User: The target is a Betaproteobacteria protein annotated as phage tail assembly chaperone protein, E, or 41 or 14, possibly just one domain of it.

Target sequence: MKTYTLSFPVNAPDGGTITELTLRRLKAKEMKAVDLSPADGKVGGILKYVAIMSNVPLAVMDELDAADALQIVGEAADFLAPGTGATPSS

Starting nanobody, numbered sequentially: QVKLQESGGGLVQPGESLTLSCAVSVRGFKLLELGWYRQAPGKQREMVASIIIGLGTNYLDSVKGRFTVSRDNTKNTVKLQMNSLKPEDTAIYYCNAFAYRRGEVDDYWGQGTQVTVSS

This is the structural model for those sequences.
């Protein structure tokens, strides 16, 4: 698991304030459940998976500050891609 | 640095197949997405197929069922299998990487490879 602290907290749909997102690894069945579309765009498509990884509604992703959204997309990539452990330091 | 080099383009007849390949070299970046875009003369560049790294694939509606994008993690290549090619698929095909470093994301592009399907 990896926790990312939001620079700009967001409101949850049912009340409360989300100040951090805790990302977990996905199961294959969860990956298969996401329906991607060209209209999602690059960031939007990844945020669909982030919603599942953090166990928050997708609507929360739509309310993220752009800076937080980009940072969390990078954090998700570290979690899912093998490249961070296999890539030589530059 | 992210470097992309396409290969596999050419001239084919309708109904034939081609496989495009892209060698991906990444240093100091985290790949978020790899994909293929195309641009026909007088048209805007459009997404054809993409892989969100470690997650899912996305396809332009008009190529679904005919094109398949795949990635070979061991060779750092992304491929586009194009079956049942039509004249409307004629375009320059570009390999694209969407990559992250130090809180910033950007797109990286190859030089493009021409695919021509005779009419």
């Amino acid at each position: 698991m990896k926790t990312y602290t939001l620079s700009f907290p967001v409101n949850a749909p049912d009340g409360g304030t989300i100040t951090e997102l805790t990302l977990r690894r996905l199961k294959a069945k969860e990956m298969k459940a996401v329906d991607l579309s060209p209209a999602d765009g690059k960031v939007g498509g990844i945020l669909k998976y982030v919603a599942i990884m953090s166990n928050v509604p997708l609507a929360v992703m739509d309310e993220l500050d752009a800076a937080d959204a980009l940072q969390i997309v990078g954090e998700a990539a570290d979690f899912l891609a093998p490249g961070t452990g296999a890539t030589p330091s530059s | 640095q992210v470097k992309l080099q396409e290969s596999g383009g050419g001239l084919v007849q309708p109904g034939e197949s081609l496989t495009l390949s892209c060698a991906v070299s990444v240093r100091g970046f985290k790949l978020l997405e790899l994909g293929w875009y195309r641009q026909a003369p007088g048209k805007q560049r459009e997404m054809v197929a993409s892989i969100i790294i470690g997650l899912g694939t996305n396809y332009l509606d008009s190529v679904k069922g005919r094109f398949t994008v795949s990635r070979d993690n061991t060779k750092n290549t992304v491929k586009l299998q194009m079956n049942s090619l039509k004249p409307e698929d004629t375009a320059i095909y570009y390999c694209n990487a969407f990559a992250y470093r130090r809180g910033e994301v950007d797109d990286y592009w190859g030089q493009g490879t021409q695919v021509t399907v005779s009419s």

Advisor: All structures and binding outcomes here are computed predictions, not measurements.

User: Do the binder mutations Arg27Tyr, Gly56Glu and Asp107Pro improve complementarity with the target?

Advisor: No, predicted binding worsens. They fall in CDR1, CDR2 and CDR3, respectively. Neither the starting design nor this variant has a reliable placement on the target, so contacts cannot explain the loss. The starting design remains our template, the best design so far.

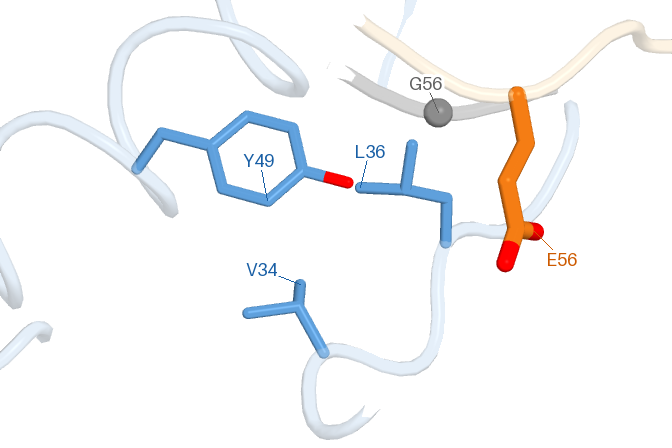
Gly56Glu near target Val34, Leu36 and Tyr49, with the old residue in gray, the new one in orange and target residues in blue. The close-ups each come from a single predicted structure, whose polar contacts are dashed; the description keeps to bonds found in a majority of the models.

User: With Gly28His and Leu55Phe, would the complex be more or less stable?

Advisor: About equally stable, by prediction. The model now places Phe55 in CDR2 against target Met31 and Leu80, plausible hydrophobic partners for its ring, while His28 in CDR1 finds no consistent partner. That brings no clear advantage, and the template stays.

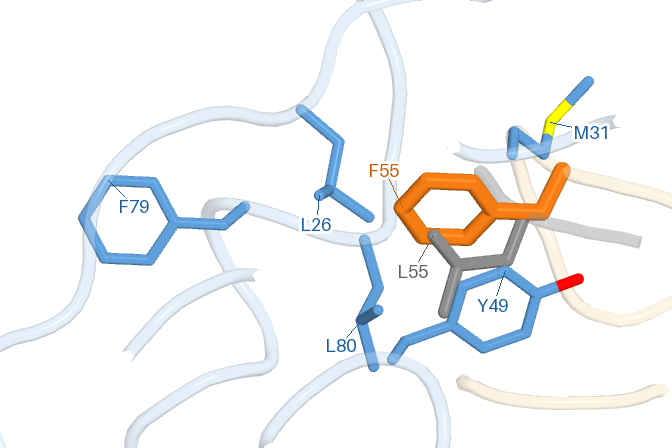
Leu55Phe with target Met31, Tyr49 and Leu80.

User: My colleague thinks the Val26Ser, Lys30Tyr variant binds more poorly than the template. Is that true?

Advisor: Yes, the predictions agree with your colleague. These CDR1 mutations remove a small hydrophobic side chain and a positive charge, but the binder's position is too uncertain to say which matters. Neither is kept.

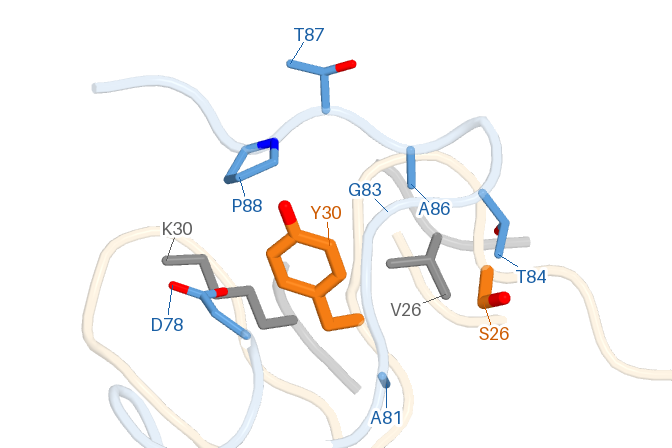
Val26Ser and Lys30Tyr with target residues including Asp78, Ala81 and Thr84.

User: Are Gly28Thr and Phe98His expected to enhance or reduce affinity?

Advisor: They are expected to reduce it. Threonine restricts a flexible CDR1 position, and histidine makes a CDR3 ring more polar. Again there is no dependable binding geometry to explain the result, and both are dropped.

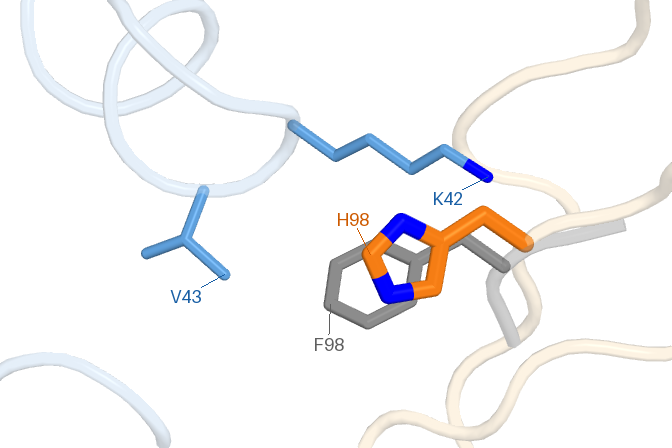
Phe98His with target Lys42 and Val43.

User: My supervisor asks whether Tyr59Phe, Tyr100Lys and Val105Glu make a better binder than the template.

Advisor: No, the two are predicted to be on par. In CDR3, Lys100 forms a salt bridge with target Asp78, while Glu105 only grazes Leu70 and Gly74. Phe59 in CDR2 just brushes Pro38. An attractive charge pair is not enough in this combination, so the template is unchanged.

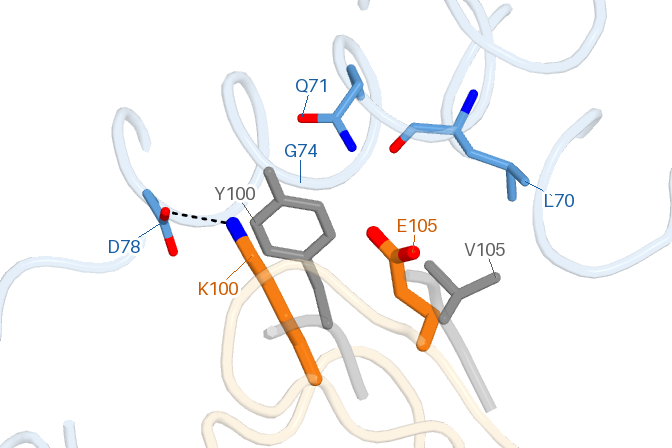
Tyr100Lys and Val105Glu with target Leu70, Gly74 and Asp78.

User: Does Ile53Thr give a better fit at the interface?

Advisor: No, predicted binding is essentially unchanged. The smaller, more polar threonine in CDR2 rests against target Met31 and Leu80. The template offers no trustworthy contacts for comparison, and the mutation is not carried forward.

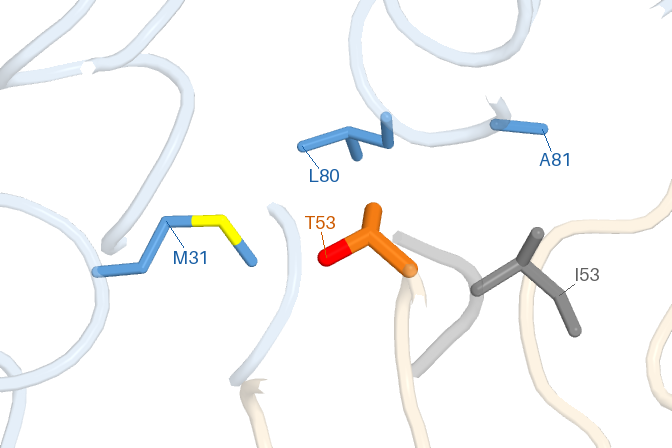
Ile53Thr with target Met31, Leu80 and Ala81.

User: Would Gly54Thr and Tyr100Trp make the complex more or less stable?

Advisor: More stable, the modelling says. The binder now has a defined position: Trp100 lies against target Gly74 and hydrogen bonds to the backbone of Leu70, while Thr54 in CDR2 touches Pro82. Glycine leaves room on a helix surface, which may suit a broad ring with a hydrogen bond donor. This round cannot divide the credit, and the pair becomes the new template.

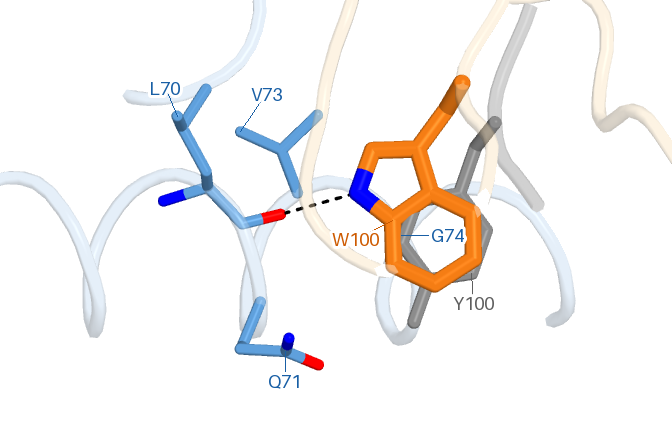
Tyr100Trp with target Leu70, Val73 and Gly74.

User: Is my colleague right that Leu32Glu binds more poorly than this template?

Advisor: Yes, predicted binding is far poorer. Leu32 in CDR1 nestles against target Ile46 and Val73, and with glutamate the binder no longer settles reliably on the target. Putting a charge against those hydrophobic side chains probably costs hydration without supplying a partner. Leucine stays.

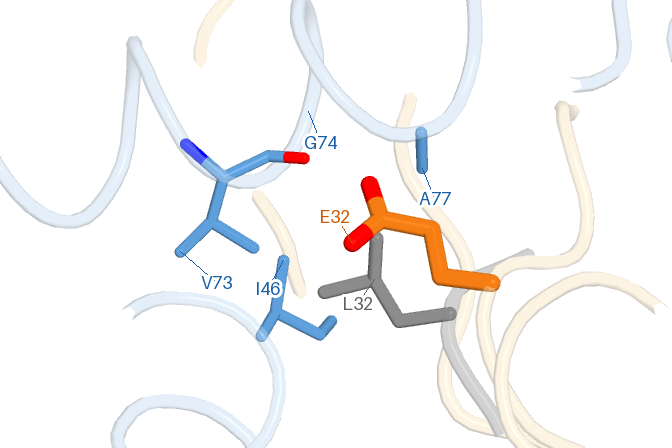
Leu32Glu with target Ile46, Val73 and Ala77.

User: Should I expect Asp107Gly to enhance or reduce affinity?

Advisor: Expect a large reduction. Binder Asp107 forms a salt bridge with target Lys42. Glycine removes the carboxylate and may loosen CDR3, and the modelled placement becomes unreliable. This suggests that the charge pair is an anchor, and the template keeps it.

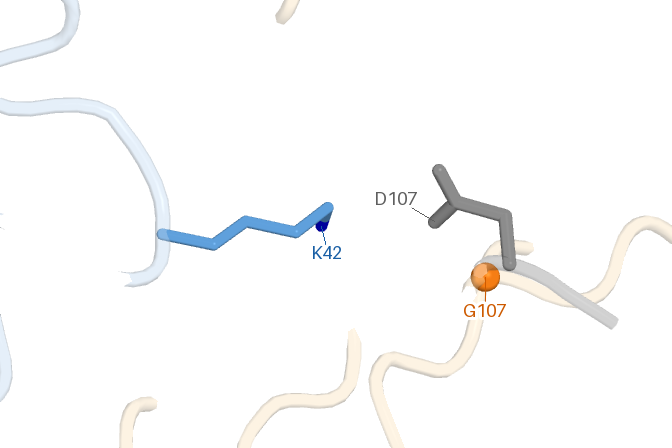
Asp107Gly with target Lys42.

User: Is the Thr54Gly version a better binder than the template?

Advisor: No, they are computed to be on par. The contact with target Pro82 disappears, while binder Asn58 gains one with Pro38. Threonine seems dispensable, which points to Trp100 as the main source of the seventh round's gain. The template retains Thr54.

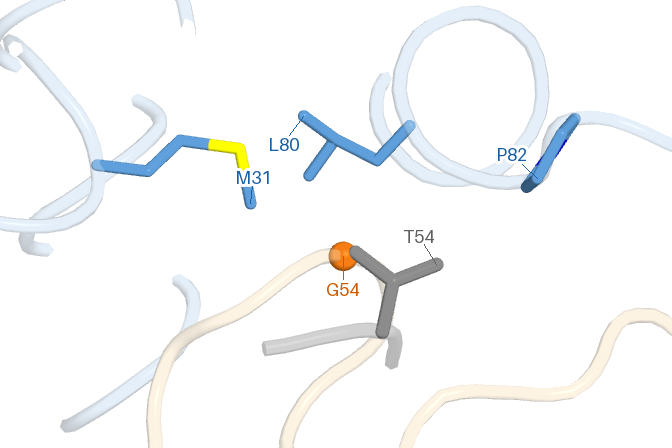
Thr54Gly with target Met31, Leu80 and Pro82.

User: Do Glu33Val, Ile53Leu and Trp100Met improve complementarity?

Advisor: Yes, predicted binding improves. Val33 in CDR1 touches target Lys42, as glutamate did. Position 53 shifts from Leu80 to Ile46 and Ala77, and Met100 still covers Gly74 but lacks tryptophan's hydrogen bond.

Elsewhere, binder Leu55 meets Leu80, Asn58 meets Pro38, and the Gly56 backbone hydrogen bonds to Tyr49. Binder Lys30 loses its hydrogen bond to the Gly74 backbone, and Thr54 leaves Pro82. Better hydrophobic packing may outweigh these losses, though no single mutation can be credited. All three enter the template.

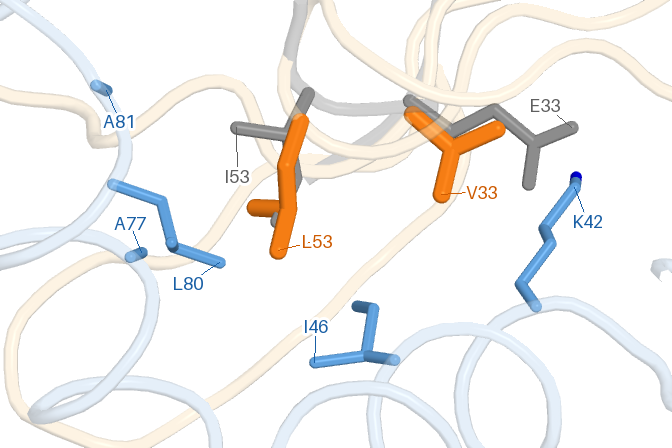
Glu33Val and Ile53Leu with target Lys42, Ile46, Ala77 and Leu80.

User: If Leu55His goes in, is the complex more or less stable?

Advisor: It is predicted to be more stable. Leu55 touches target Met31 and Leu80, whereas histidine lies along the helix bearing Ala28, Met31 and Lys32. Binder Leu53 also gains Met31 and Tyr49, although Gly56 loses its hydrogen bond.

A compact, polar ring may suit this partly polar surface. Phenylalanine brought no gain here in the second round, but that was on another template and alongside another mutation. His55 is carried forward.

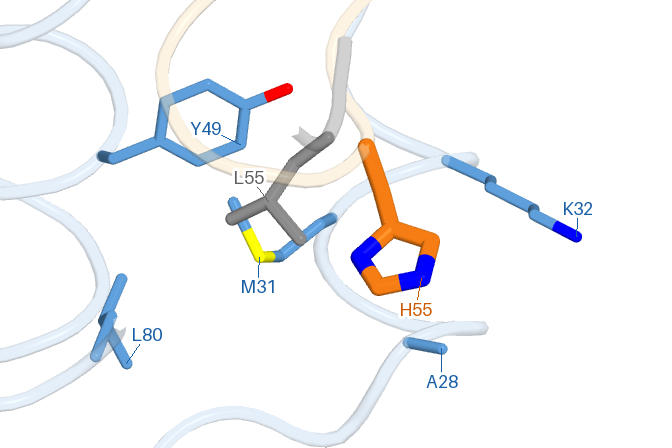
Leu55His with target Ala28, Met31, Lys32 and Leu80.

User: My colleague expects Phe29Leu, Leu32Pro and Thr54Gly together to bind more poorly than the template. Do you agree?

Advisor: Yes, predicted binding is weaker. Position 29 in CDR1 has no lasting target contact either way. Pro32 keeps Ile46 but trades Val73 for Ala77, and Gly54 gives up faint contacts with Met31 and Leu80. Binder Tyr37 gains Lys42 and Met100 gains Val73, but His55 loses Ala28 and Val105 loses Leu70.

Since Thr54Gly alone was neutral earlier, the short, rigid proline is a reasonable suspect, though unproven. The template stays.

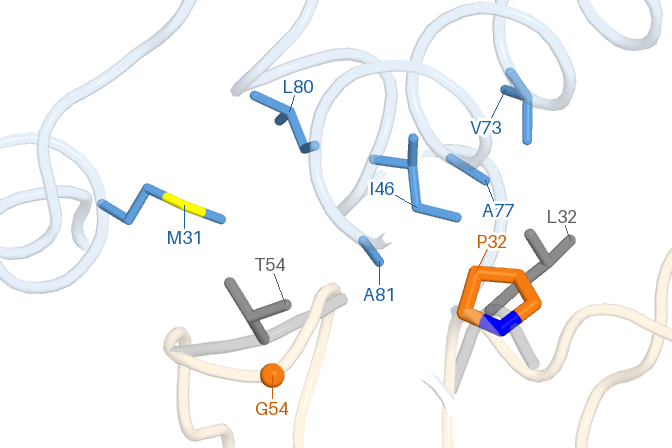
Leu32Pro and Thr54Gly with target Met31, Ile46, Val73 and Ala77.

User: Are Leu34Val and Asp106Tyr likely to enhance or reduce affinity?

Advisor: They are expected to enhance it. Neither position 34 in CDR1 nor 106 in CDR3 consistently touches the target, before or after. Framework Tyr37 gains contact with target Lys42, while Asn58 loses Pro38. The contacts do not really explain the gain, which may come indirectly through loop shape. Both mutations join the template.

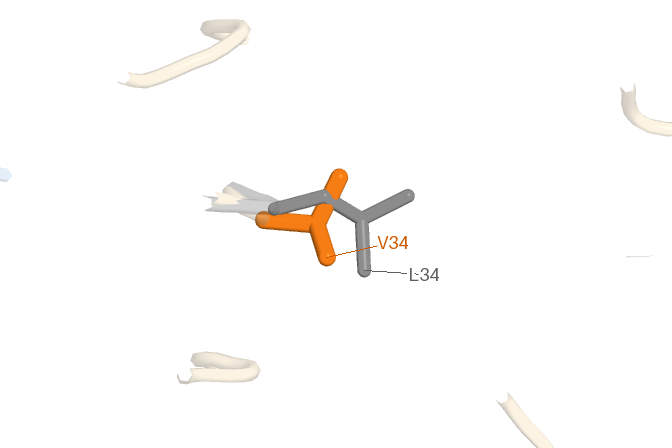
Leu34Val, with no target residue close enough to be drawn.

User: My supervisor wants to know whether Ile52Val gives a better binder than the template.

Advisor: Yes, it is the better binder by prediction. This CDR2 position fits against target Leu36, Ile46 and Tyr49 with either side chain, and binder Asn58 regains Pro38. Valine keeps the branched hydrophobic shape with one carbon fewer, perhaps letting the loop seat more closely. The template takes Val52.

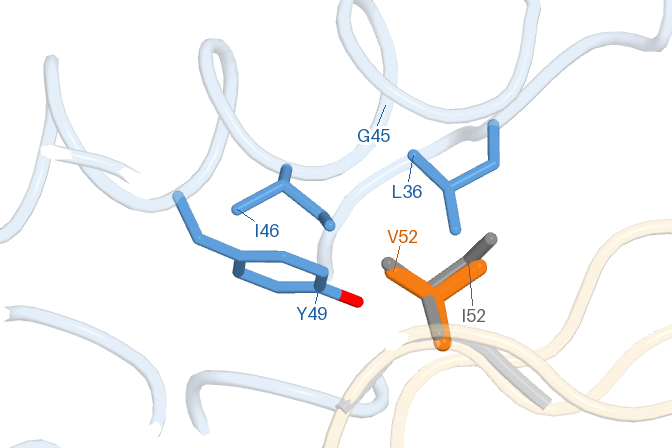
Ile52Val with target Leu36, Ile46 and Tyr49.

User: Do Val33Tyr, Thr57Val and Phe98Val improve the fit to the target?

Advisor: No, predicted binding worsens sharply. Positions 33 and 98 both keep target Lys42, but Tyr33 loses Ile46 and Val98 loses Val43. Val57 in CDR2 gives up threonine's light contacts with Leu36 and Tyr49. Binder Met47 also leaves Pro38, and Asn58 loses both its packing and its hydrogen bond with Ser37.

Enlarging one side chain beside Lys42 while shrinking another may unseat the binder, but the mutations are not tested separately. None is kept.

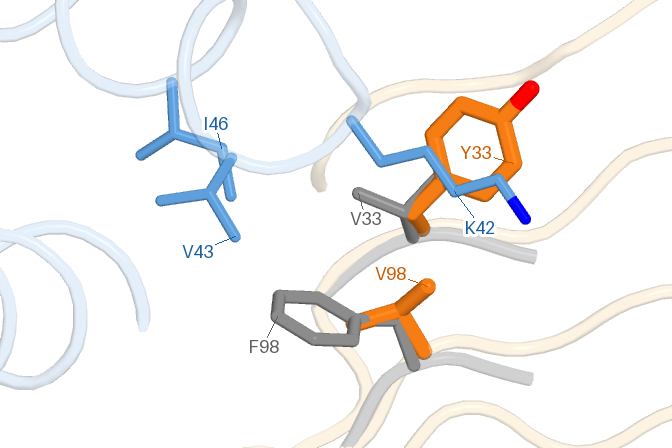
Val33Tyr and Phe98Val with target Lys42, Val43 and Ile46.

User: Which design is best overall, and what does this target want from a binder?

Advisor: The best is the template from the fifteenth round, with a confidently modelled interface and far better predicted binding than the start. It carries Glu33Val, Leu34Val, Ile52Val, Ile53Leu, Gly54Thr, Leu55His, Tyr100Met and Asp106Tyr.

Final sequence: QVKLQESGGGLVQPGESLTLSCAVSVRGFKLLVVGWYRQAPGKQREMVASIVLTHGTNYLDSVKGRFTVSRDNTKNTVKLQMNSLKPEDTAIYYCNAFAMRRGEVYDYWGQGTQVTVSS

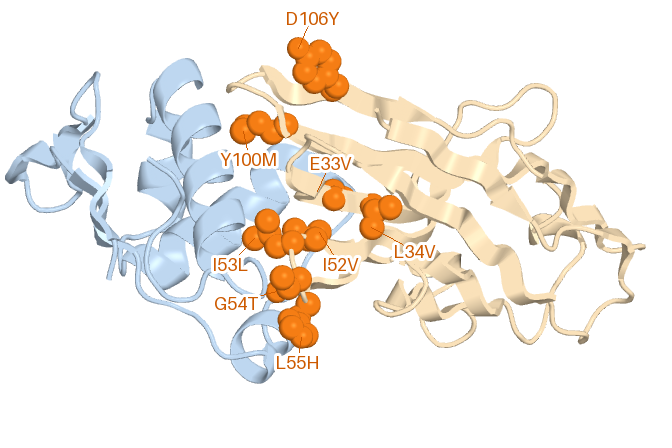
The final complex, with the target in pale blue, the binder in pale orange and side chains that differ from the start as orange spheres.

The predictions favor a core of modest aliphatic side chains around target Ile46: binder Leu32, Val33, Val52 and Leu53, which between them also reach Met31, Leu36, Tyr49, Val73 and Ala77. At target Lys42, they favor a negative charge from Asp107, supported by a hydrogen bond from Asn96 and packing from Tyr37 and Phe98.

Around that core, the preferred design sets the polar ring of His55 against the helix bearing target Met31, and hydrophobic Met100 and Val105 against Gly74 and Leu70. Binder Asn58 hydrogen bonds to the Ser37 backbone, Met47 touches Pro38, and Lys30 pairs with Asp78. Position 54 appears less demanding, accepting glycine or threonine when changed alone.

The clearest things to avoid, by prediction, are a negative charge at binder position 32 and loss of the carboxylate at 107. Proline at 32, tyrosine at 33 and replacements for Phe98 also look unfavorable, though that evidence comes only from combined mutations.